Self-test: which substitutions improve a minibinder against formiminotransferase-cyclodeaminase?

The target is formiminotransferase-cyclodeaminase from Peptacetobacter; the sequence shown may be one domain of it.

Target sequence: MNIVDKSCVEFIEVLSSREPVPGGGGAAAFVGAIGVALGNMVANLTIGKKKYAEYEEEIKELLKEAKEIEAELLSMVDRDAECFMPLSQTYGLPTSTEEEREYKTKRMEVVLKQACEIPYKAAKVCFKAIKIHENIVDKSSRIVISDIGVGVQCLRACLLGSKLNVKINTKSMKDREYADKISKEVNEIVEEGIAICDQVFERVVEIMEE

Starting binder sequence: NKEKEAYEKFYEFAASEEFSALRNLLDGEKDHPIVKKFTKEQLKKALDTYKSAAEKIGKDTSKITKAVEDYLKNN

In silico complex, binder last:
């Protein structure tokens, strides 16, 4: 059974325990999925409203994309956990002989890159969701607009959490070309994404004060 | 025991570049360098190994199977 198939109470209980998974990577992805879901709720509550009819087809297309992102982020909770055990097992490999040391070194690089790609991909899809929130903030029902604001705060947390989870893995890599490239890409995504989240949040507050 | 052994074998495969390639195909990254490292025959063998190991620990293999099979058919 997948981690995300358990109850929310069970998820929190395990997250707050000594169990190795889910951890911060799974938590960041889950928070991101909540952020997407909030935007999806607003979109669903806006579709069919006469006042917003001119945006309806655009919002439907964006909702289709956002539902895929939501599912993708949810899947990353379990994918992050899947990377933990191979990494942990590789760390424990013996180093008594040159053959054992060489094998462990090679395998460690593979598992570090695998573990790094999950938060990297989470940041990329999270950024797409942020752009969707930005696109719909002025096109959405004013009654529920605060949920766009809550949503971008969740997505902001997902971005920053993903940045940290990339850094944990790149710090240990020997392949510095790969490590530097992925770090630079994540930093750029996160810098732009949090700026957009802050702008969207300010716009939501402004709308609510009108 | 057998359950612990099944998980250990799964994690051993999961720590491979072949699994990285399958995962990138699942994500639609067909042009990723790790995917290009392997022939279609090697990817098919990797998929069969993944399915066998994952099923023994109760993991659903349907999405990755579809993604890889679609890639093999169309490329």
């Amino acid at each position: 059974m997948n981690i995300v198939d358990k109850s929310c109470v069970e998820f929190i209980e395990v997250l707050s325990s000594r169990e190795p998974v889910p951890g911060g990577g799974g938590a960041a992805a889950f928070v991101g999925a909540i952020g997407v879901a909030l935007g999806n709720m607003v979109a669903n509550l806006t579709i069919g409203k006469k006042k917003y009819a001119e945006y309806e087809e655009e919002i439907k297309e964006l909702l289709k994309e956002a539902k895929e992102i939501e599912a993708e982020l949810l899947s990353m909770v379990d994918r992050d956990a899947e990377c933990f055990m191979p990494l942990s097992q590789t760390y424990g490999l013996p180093t008594s002989t040159e053959e054992e040391r060489e094998y462990k070194t090679k395998r460690m690089e593979v598992v570090l890159k695998q573990a790094c790609e999950i938060p990297y991909k989470a940041a990329k899809v999270c950024f797409k969701a942020i752009k969707i929130h930005e696109n719909i903030v002025d096109k959405s029902s004013r009654i529920v607009i605060s949920d766009i604001g809550v949503g971008v705060q969740c997505l902001r947390a997902c971005l920053l959490g993903s940045k940290l989870n990339v850094k944990i893995n790149t710090k240990s890599m020997k392949d510095r070309e790969y490590a530097d490239k992925i770090s630079k890409e994540v930093n750029e995504i996160v810098e732009e994404g949090i700026a957009i989240c802050d702008q969207v949040f300010e716009r939501v507050v402004e709308i609510m004060e009108e | 025991n057998k359950e612990k052994e099944a998980y250990e074998k799964f994690y051993e495969f999961a720590a491979s570049e072949e699994f990285s390639a399958l995962r990138n195909l699942l994500d639609g990254e067909k042009d990723h360098p790790i995917v290009k490292k392997f022939t279609k025959e090697q990817l098919k063998k990797a998929l069969d190994t993944y399915k066998s190991a994952a099923e023994k620990i109760g993991k659903d293999t349907s999405k990755i199977t579809k993604a890889v099979e679609d890639y093999l058919k169309n490329n």

Everything below is computed, not measured: the structures are models, and each verdict comes from a structure prediction model's view of the interface, not from an assay.

Q: Round 1 makes Asn24→Gln in helix 2 of the binder. Asn24 hydrogen-bonds to the target's Glu117 and Lys121. Does one extra carbon in the side chain help?

A: The calculation sees no real difference, so Asn24 stays in the running best. Gln24 keeps the hydrogen bond to Lys121 but loses the one to Glu117, and the binder's Arg23 no longer rests against Arg79. The amide group is preserved, which may be why so little changes.

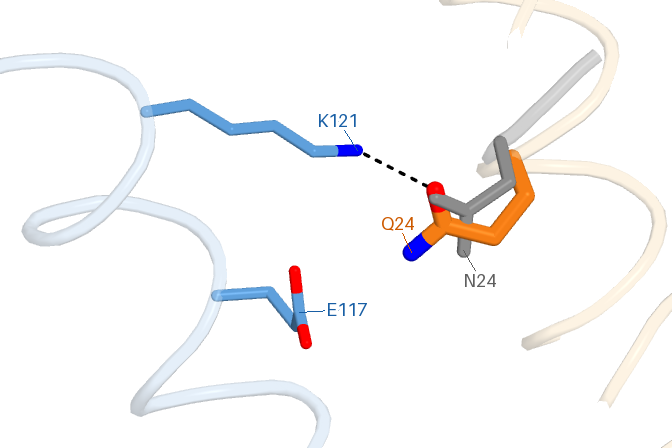
Close-up of Asn24→Gln with target residues Glu117 and Lys121; the old side chain is gray, the new one orange and the target blue. Dashes in these pictures mark polar contacts in a single prediction; a bond that most other predictions lack is treated as absent in the text.

Q: Round 2 combines Ala14→Thr and Ala15→Gly, at the end of helix 1, with Asn24→Gln. Ala14 makes a backbone hydrogen bond to target Gln114, Ala15 sits against Arg107, and Asn24 bonds to Glu117 and Lys121. What does the trio do?

A: It ranks better, and all three substitutions are carried forward. Thr14 keeps its backbone bond to Gln114, Gly15 now makes a backbone hydrogen bond to Arg107, and Gln24 only grazes Glu117. Since Asn24→Gln alone was neutral, the gain probably depends on positions 14 and 15, but the round cannot separate them.

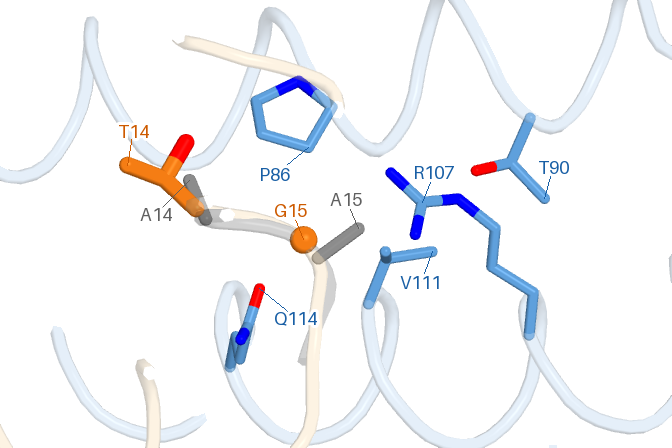
Close-up of Ala15→Gly and Ala14→Thr with target residues Pro86, Thr90, Arg107, Val111 and Gln114.

Q: Round 3 changes helix 2 twice: Ser20→Arg and Asp27→Ser. Ser20 hydrogen-bonds to target Gln114, while Asp27 forms salt bridges with Arg79 and Lys121. Can the interface absorb both?

A: The pair is a far poorer predicted binder and is dropped. The model can no longer place the binder with confidence, so there are no new contacts to read. Ser27 has no charge to offer Arg79 and Lys121, a likely part of the problem, though Arg20 may share the blame.

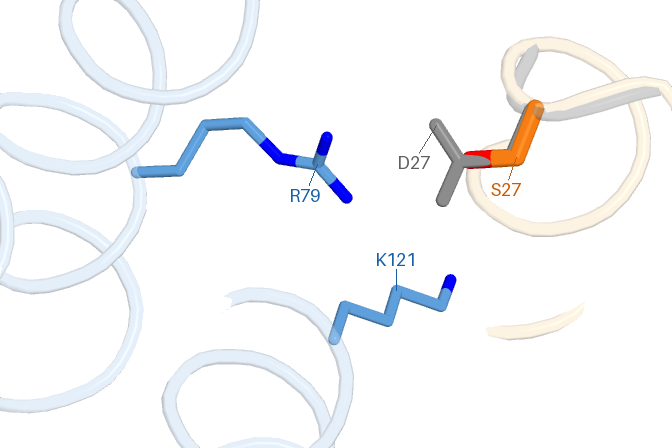
Close-up of Asp27→Ser, laid onto the earlier design's pose, with target residues Arg79 and Lys121.

Q: Round 4 tests Thr14→Val alone, at the end of helix 1. Thr14 contributes a backbone hydrogen bond to target Gln114. Is a purely nonpolar side chain preferable here?

A: Neither residue is favored, and Thr14 remains. Val14 keeps the backbone bond and adds contact with Pro86, while Gln24 picks up a hydrogen bond to Lys121. The contacts don't explain why these additions bring no predicted gain.

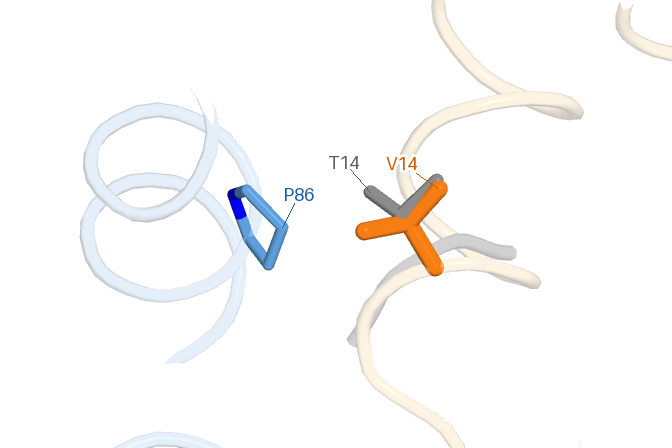
Close-up of Thr14→Val with target residue Pro86.

Q: Round 5 makes Glu17→Tyr, near the start of helix 2. Glu17 lies against target Val110. Would an aromatic ring cover that valine better?

A: This single substitution is strongly disfavored by the calculation, and Glu17 stays. No trustworthy placement of the binder emerges. Tyrosine is bulkier than glutamate and carries no charge; either difference could be the cause.

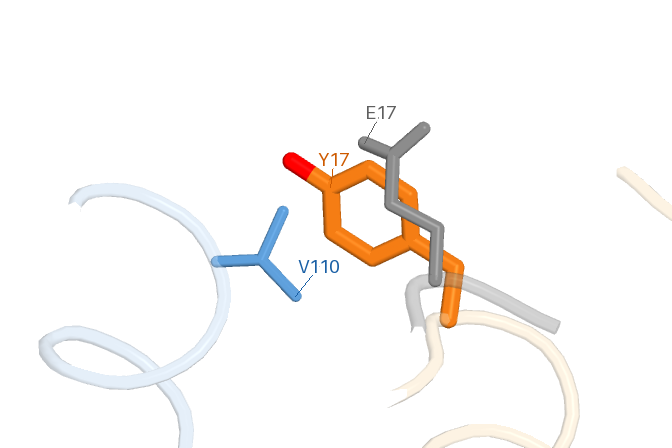
Close-up of Glu17→Tyr with target residue Val110.

Q: Round 6 brings Ser16→Asp in the loop, plus Glu17→Gln and Arg23→Ile in helix 2. Ser16 makes a backbone hydrogen bond to target Gln114, Glu17 touches Val110, and Arg23 pairs with Glu82 while sitting near the like-charged Arg79. What follows?

A: The triple ranks much worse than the running best and is rejected. With the binder's position left uncertain, no individual contact can be followed. Ile23 cannot form a salt bridge with Glu82, which may contribute, but three changes at once hide the main culprit.

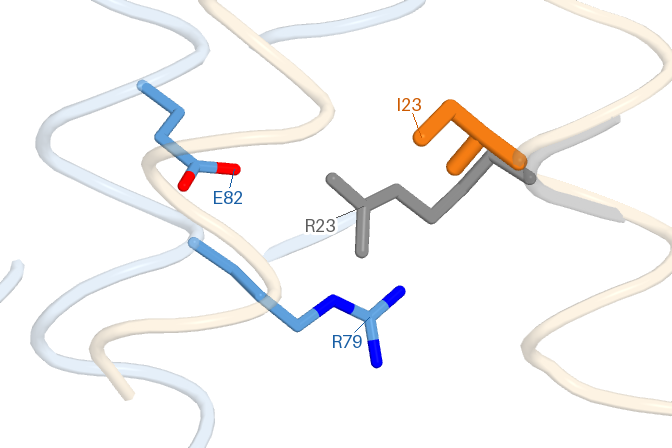
Close-up of Arg23→Ile, laid onto the earlier design's pose, with target residues Arg79 and Glu82.

Q: Round 7 makes His32→Arg, in the loop after helix 2. His32 has no steady contact with the target. Can a longer, positively charged side chain find a partner?

A: Yes: the substitution is predicted to boost binding, and Arg32 joins the running best. It forms a salt bridge with target Glu117, although it also lies near the like-charged Lys121. The binder's Glu29 gains a salt bridge with Lys121. The new charge pairing with Glu117 is the likely reason.

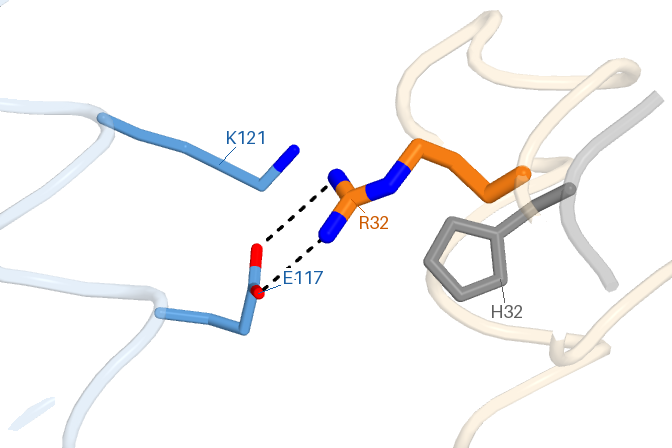
Close-up of His32→Arg with target residues Glu117 and Lys121.

Q: Round 8 combines Gly15→Met, Glu17→Leu and Arg23→Gln. Gly15 makes a backbone hydrogen bond to target Arg107, Glu17 touches Val110, and Arg23 rests against Arg79 despite their matching charges. Do larger nonpolar groups at 15 and 17 pay off?

A: The combination is computed to be highly unfavorable, and none of it is kept. The model loses confidence in how the binder docks. Methionine is far larger than glycine, so crowding at position 15 is plausible, but the round does not isolate it.

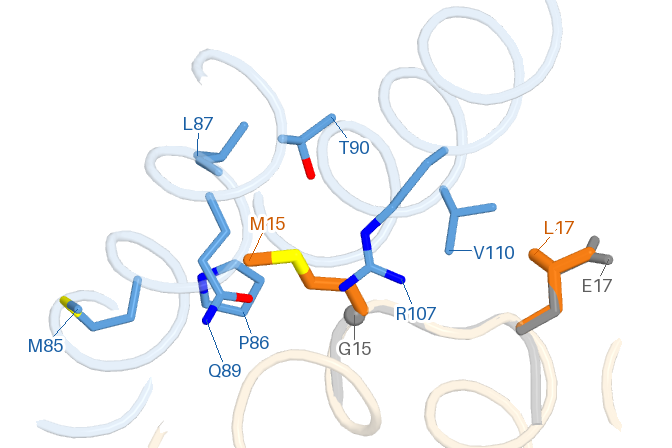
Close-up of Gly15→Met and Glu17→Leu, laid onto the earlier design's pose, with target residues Met85, Pro86, Leu87, Gln89, Thr90, Arg107 and Val110.

Q: Round 9 makes Arg23→Glu and Gln24→Glu in helix 2, with Lys59→Leu in a distant loop. Arg23 rests against target Arg79, Gln24 hydrogen-bonds to Lys121, and Lys59 forms a salt bridge with Glu82. Do two new negative charges suit this surface?

A: Not in this company: the set is a much poorer predicted binder, and the running best stands. Once again the binder has no reliable modelled position. Leu59 cannot replace the salt bridge to Glu82, a probable cost, but the separate effects stay unknown.

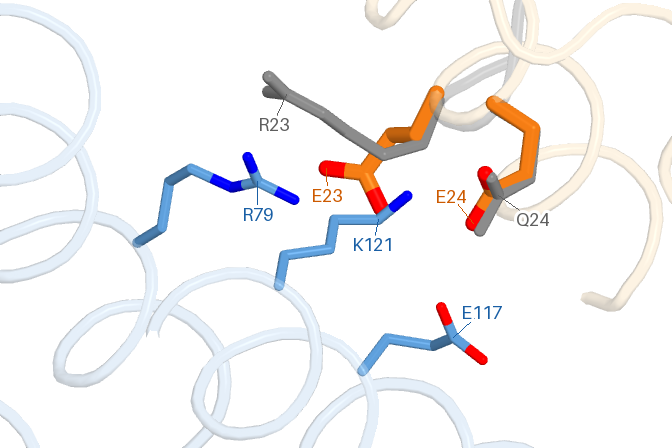
Close-up of Arg23→Glu and Gln24→Glu, laid onto the earlier design's pose, with target residues Arg79, Glu117 and Lys121.

Q: Round 10 makes Glu8→Gln and Gly15→Asp in helix 1, and Arg23→Asp in helix 2. Glu8 and Gly15 make backbone hydrogen bonds to target Gln89 and Arg107, and Arg23 rests against Arg79. How does the trio fare?

A: It is predicted to diminish binding severely, so all three are discarded. The modelled interface is too uncertain to interpret. Asp15 might have been expected to attract Arg107, yet opposite charge does not rescue the set; the added side chain may be unwelcome there.

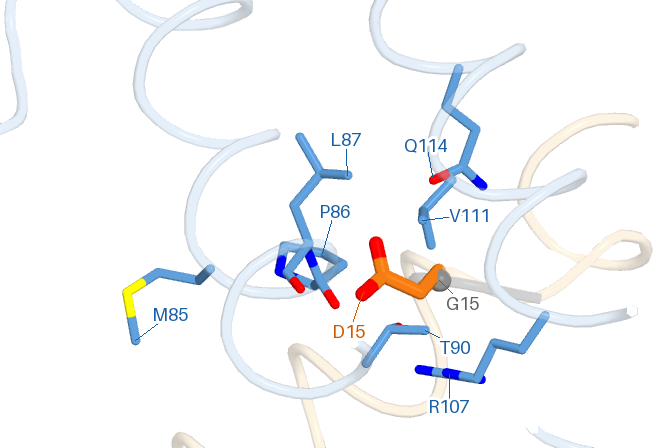
Close-up of Gly15→Asp, laid onto the earlier design's pose, with target residues Met85, Pro86, Leu87, Thr90, Arg107, Val111 and Gln114.

Q: Round 11 pairs Glu8→Tyr in helix 1 with Glu29→Asp in the loop after helix 2. Glu8 makes a backbone hydrogen bond to target Gln89, and Glu29 forms a salt bridge with Lys121. Better or worse?

A: The calculation favors the pair, and both enter the running best. Tyr8 keeps the backbone bond and lays its side chain against Gln89, while Asp29 retains the salt bridge to Lys121. Tyr8's added contact is the likelier source of the gain, though the two were not tested apart.

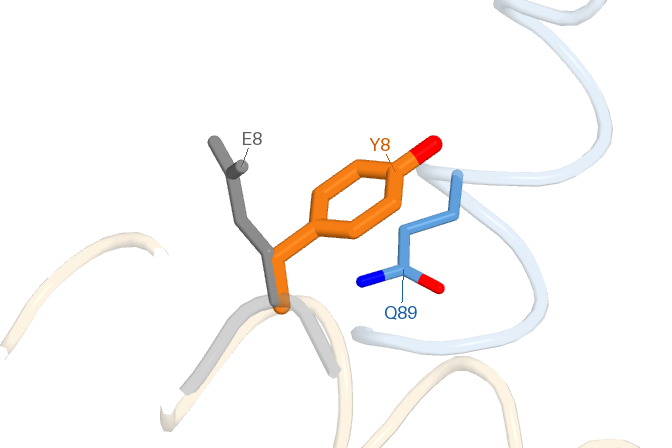
Close-up of Glu8→Tyr with target residue Gln89.

Q: Round 12 makes Phe19→Gln alone, in helix 2. Phe19 makes only slight contact with target Gln114. Is so lightly used a residue free to change?

A: Surprisingly, no: the variant ranks far worse, and Phe19 is retained. Gln19 has no steady contact, and Arg23 moves out of reach of Arg79. These small losses do not explain so large a drop.

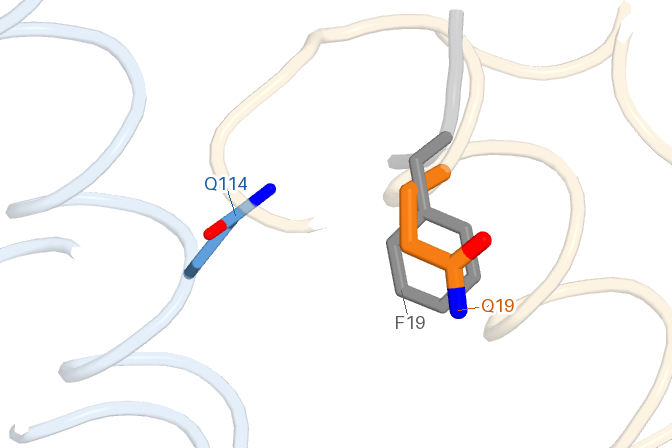
Close-up of Phe19→Gln with target residue Gln114.

Q: Round 13 repeats Phe19→Gln, adding Phe10→Tyr in helix 1 and Asp70→Glu in helix 5. Phe10 and Asp70 have no steady target contact; Phe19 just reaches Gln114. Does the company matter?

A: It seems to, since this set comes out level with the running best, which nevertheless stays unchanged. Tyr10 hydrogen-bonds to target Glu82 and rests against it. Gln19 still only skims Gln114, Glu70 touches nothing, and Arg23 again loses Arg79. Tyr10's polar hydroxyl probably offsets the cost of Gln19.

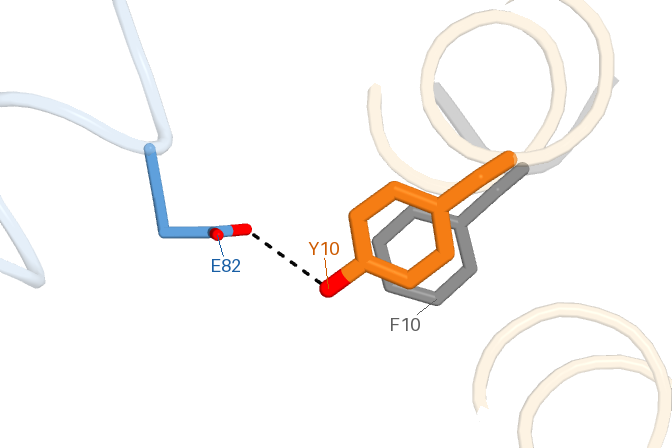
Close-up of Phe10→Tyr with target residue Glu82.

Q: Round 14 keeps Phe10→Tyr and Phe19→Gln but adds Arg23→Tyr, leaving Asp70 alone. Phe10 lacks a steady contact, Phe19 grazes target Gln114, and Arg23 rests against the like-charged Arg79. What does the third change bring?

A: This trio is a better predicted binder, and all three substitutions are carried forward. Tyr10 again bonds to and rests on Glu82, while Tyr23 lightly meets Arg79, Glu82, Cys83, Gln114 and Lys121. Removing a positive charge from beside Arg79 may help, but the benefit belongs to the set.

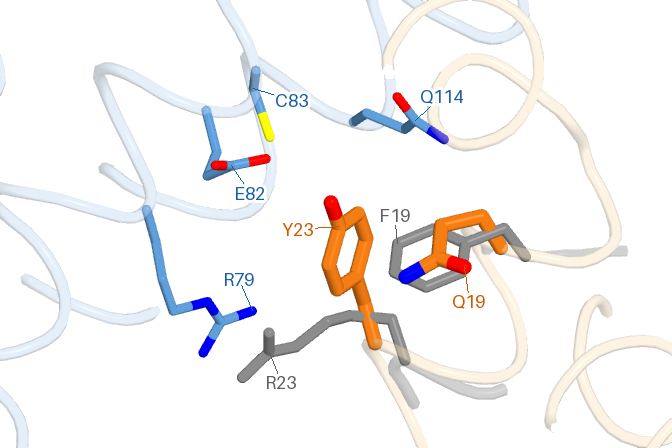
Close-up of Arg23→Tyr and Phe19→Gln with target residues Arg79, Glu82, Cys83 and Gln114.

Q: Round 15 makes Asp29→Ile alone, in the loop after helix 2. Asp29 forms a salt bridge with target Lys121. Can a nonpolar side chain take over?

A: The change is computed to be very unfavorable, and Asp29 stays. The binder's placement becomes unreliable. Isoleucine has no charge with which to answer Lys121, the probable reason.

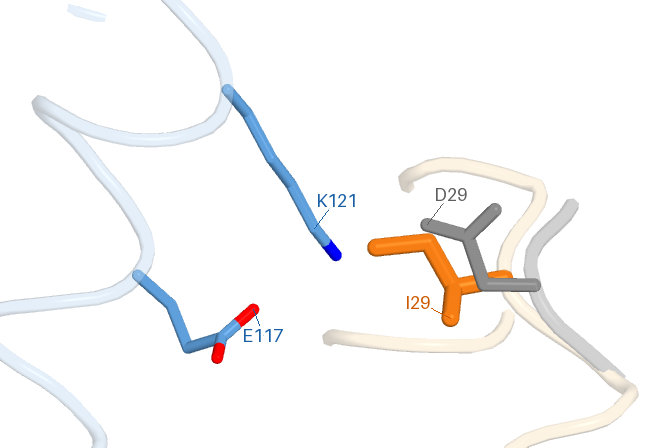
Close-up of Asp29→Ile, laid onto the earlier design's pose, with target residues Glu117 and Lys121.

Q: Round 16 combines Tyr10→Phe in helix 1 with Asp29→Leu in the loop. Tyr10 hydrogen-bonds to target Glu82 and rests on it; Asp29 pairs with Lys121. How do these do together?

A: Much worse than the running best, so both are refused. No dependable docking is predicted. Leu29, like Ile29, lacks the charge for Lys121, and that alone could account for the fall; the cost of losing Tyr10's hydroxyl remains unresolved.

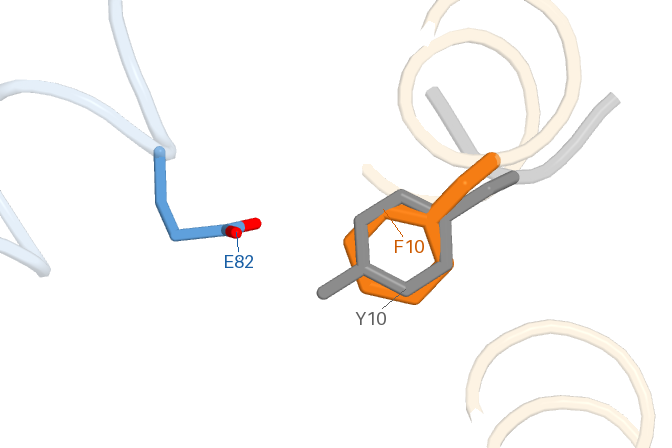
Close-up of Tyr10→Phe, laid onto the earlier design's pose, with target residue Glu82.

Q: Round 17 makes Gly15→Ser in helix 1 and Tyr23→Lys in helix 2. Gly15 makes a backbone hydrogen bond to target Arg107, and Tyr23 lightly touches Arg79, Glu82, Cys83, Gln114 and Lys121. Are these milder replacements tolerated?

A: Together they are heavily disfavored, and neither is adopted. The model cannot settle on a pose. Lys23 restores a positive charge in a neighborhood containing Arg79 and Lys121, so repulsion is one possible cause, with Ser15 an unseparated second.

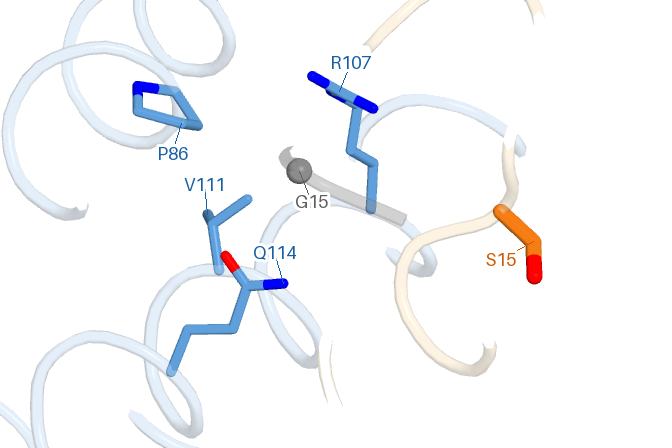
Close-up of Gly15→Ser, laid onto the earlier design's pose, with target residues Pro86, Arg107, Val111 and Gln114.

The overall best is therefore the design from round 14, which ranks far better than the start and has a confidently predicted interface.

Final binder sequence: NKEKEAYYKYYEFTGSEEQSALYQLLDGDKDRPIVKKFTKEQLKKALDTYKSAAEKIGKDTSKITKAVEDYLKNN

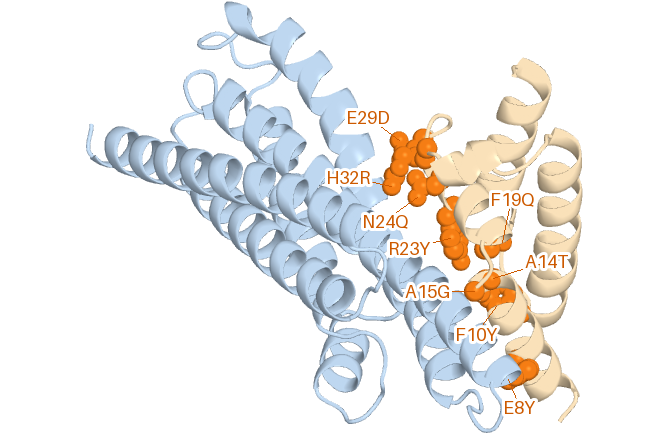
The whole final complex, with the target pale blue, the binder pale orange, and the side chains that differ from the start shown as orange spheres.

What does this target want from a binder? The predictions favor charges matched to its helices. A negative side chain at 29 answers Lys121, and both nonpolar replacements fail there, one of them tested alone. Arg32 answers Glu117, the clearest single gain. Asp27, pairing with Arg79 and Lys121, and Lys59, pairing with Glu82, look worth keeping, though each was changed only in company.

Tyrosines suit the helix 1 face: Tyr8 against Gln89, Tyr10 against Glu82, and the never-altered Tyr11 against Met85 and Pro86. Tyr23 appears in the best design, whereas Ile, Gln, Glu, Asp and Lys at 23 appear only in failed combinations. Gln19 fails alone but is accepted alongside Tyr10.

Where the chains run close, restraint is favored. Gly15 sits in every improved design after the start, and Met, Asp and Ser there all accompany large losses. Glu17 by Val110 is best left alone: Tyr fails by itself, Gln and Leu in combinations. Position 14 accepts Thr or Val, and position 24 prefers an uncharged amide, Asn or Gln, as far as the one combined test of Glu can tell. Above all, avoid trading a paired charge for a nonpolar side chain.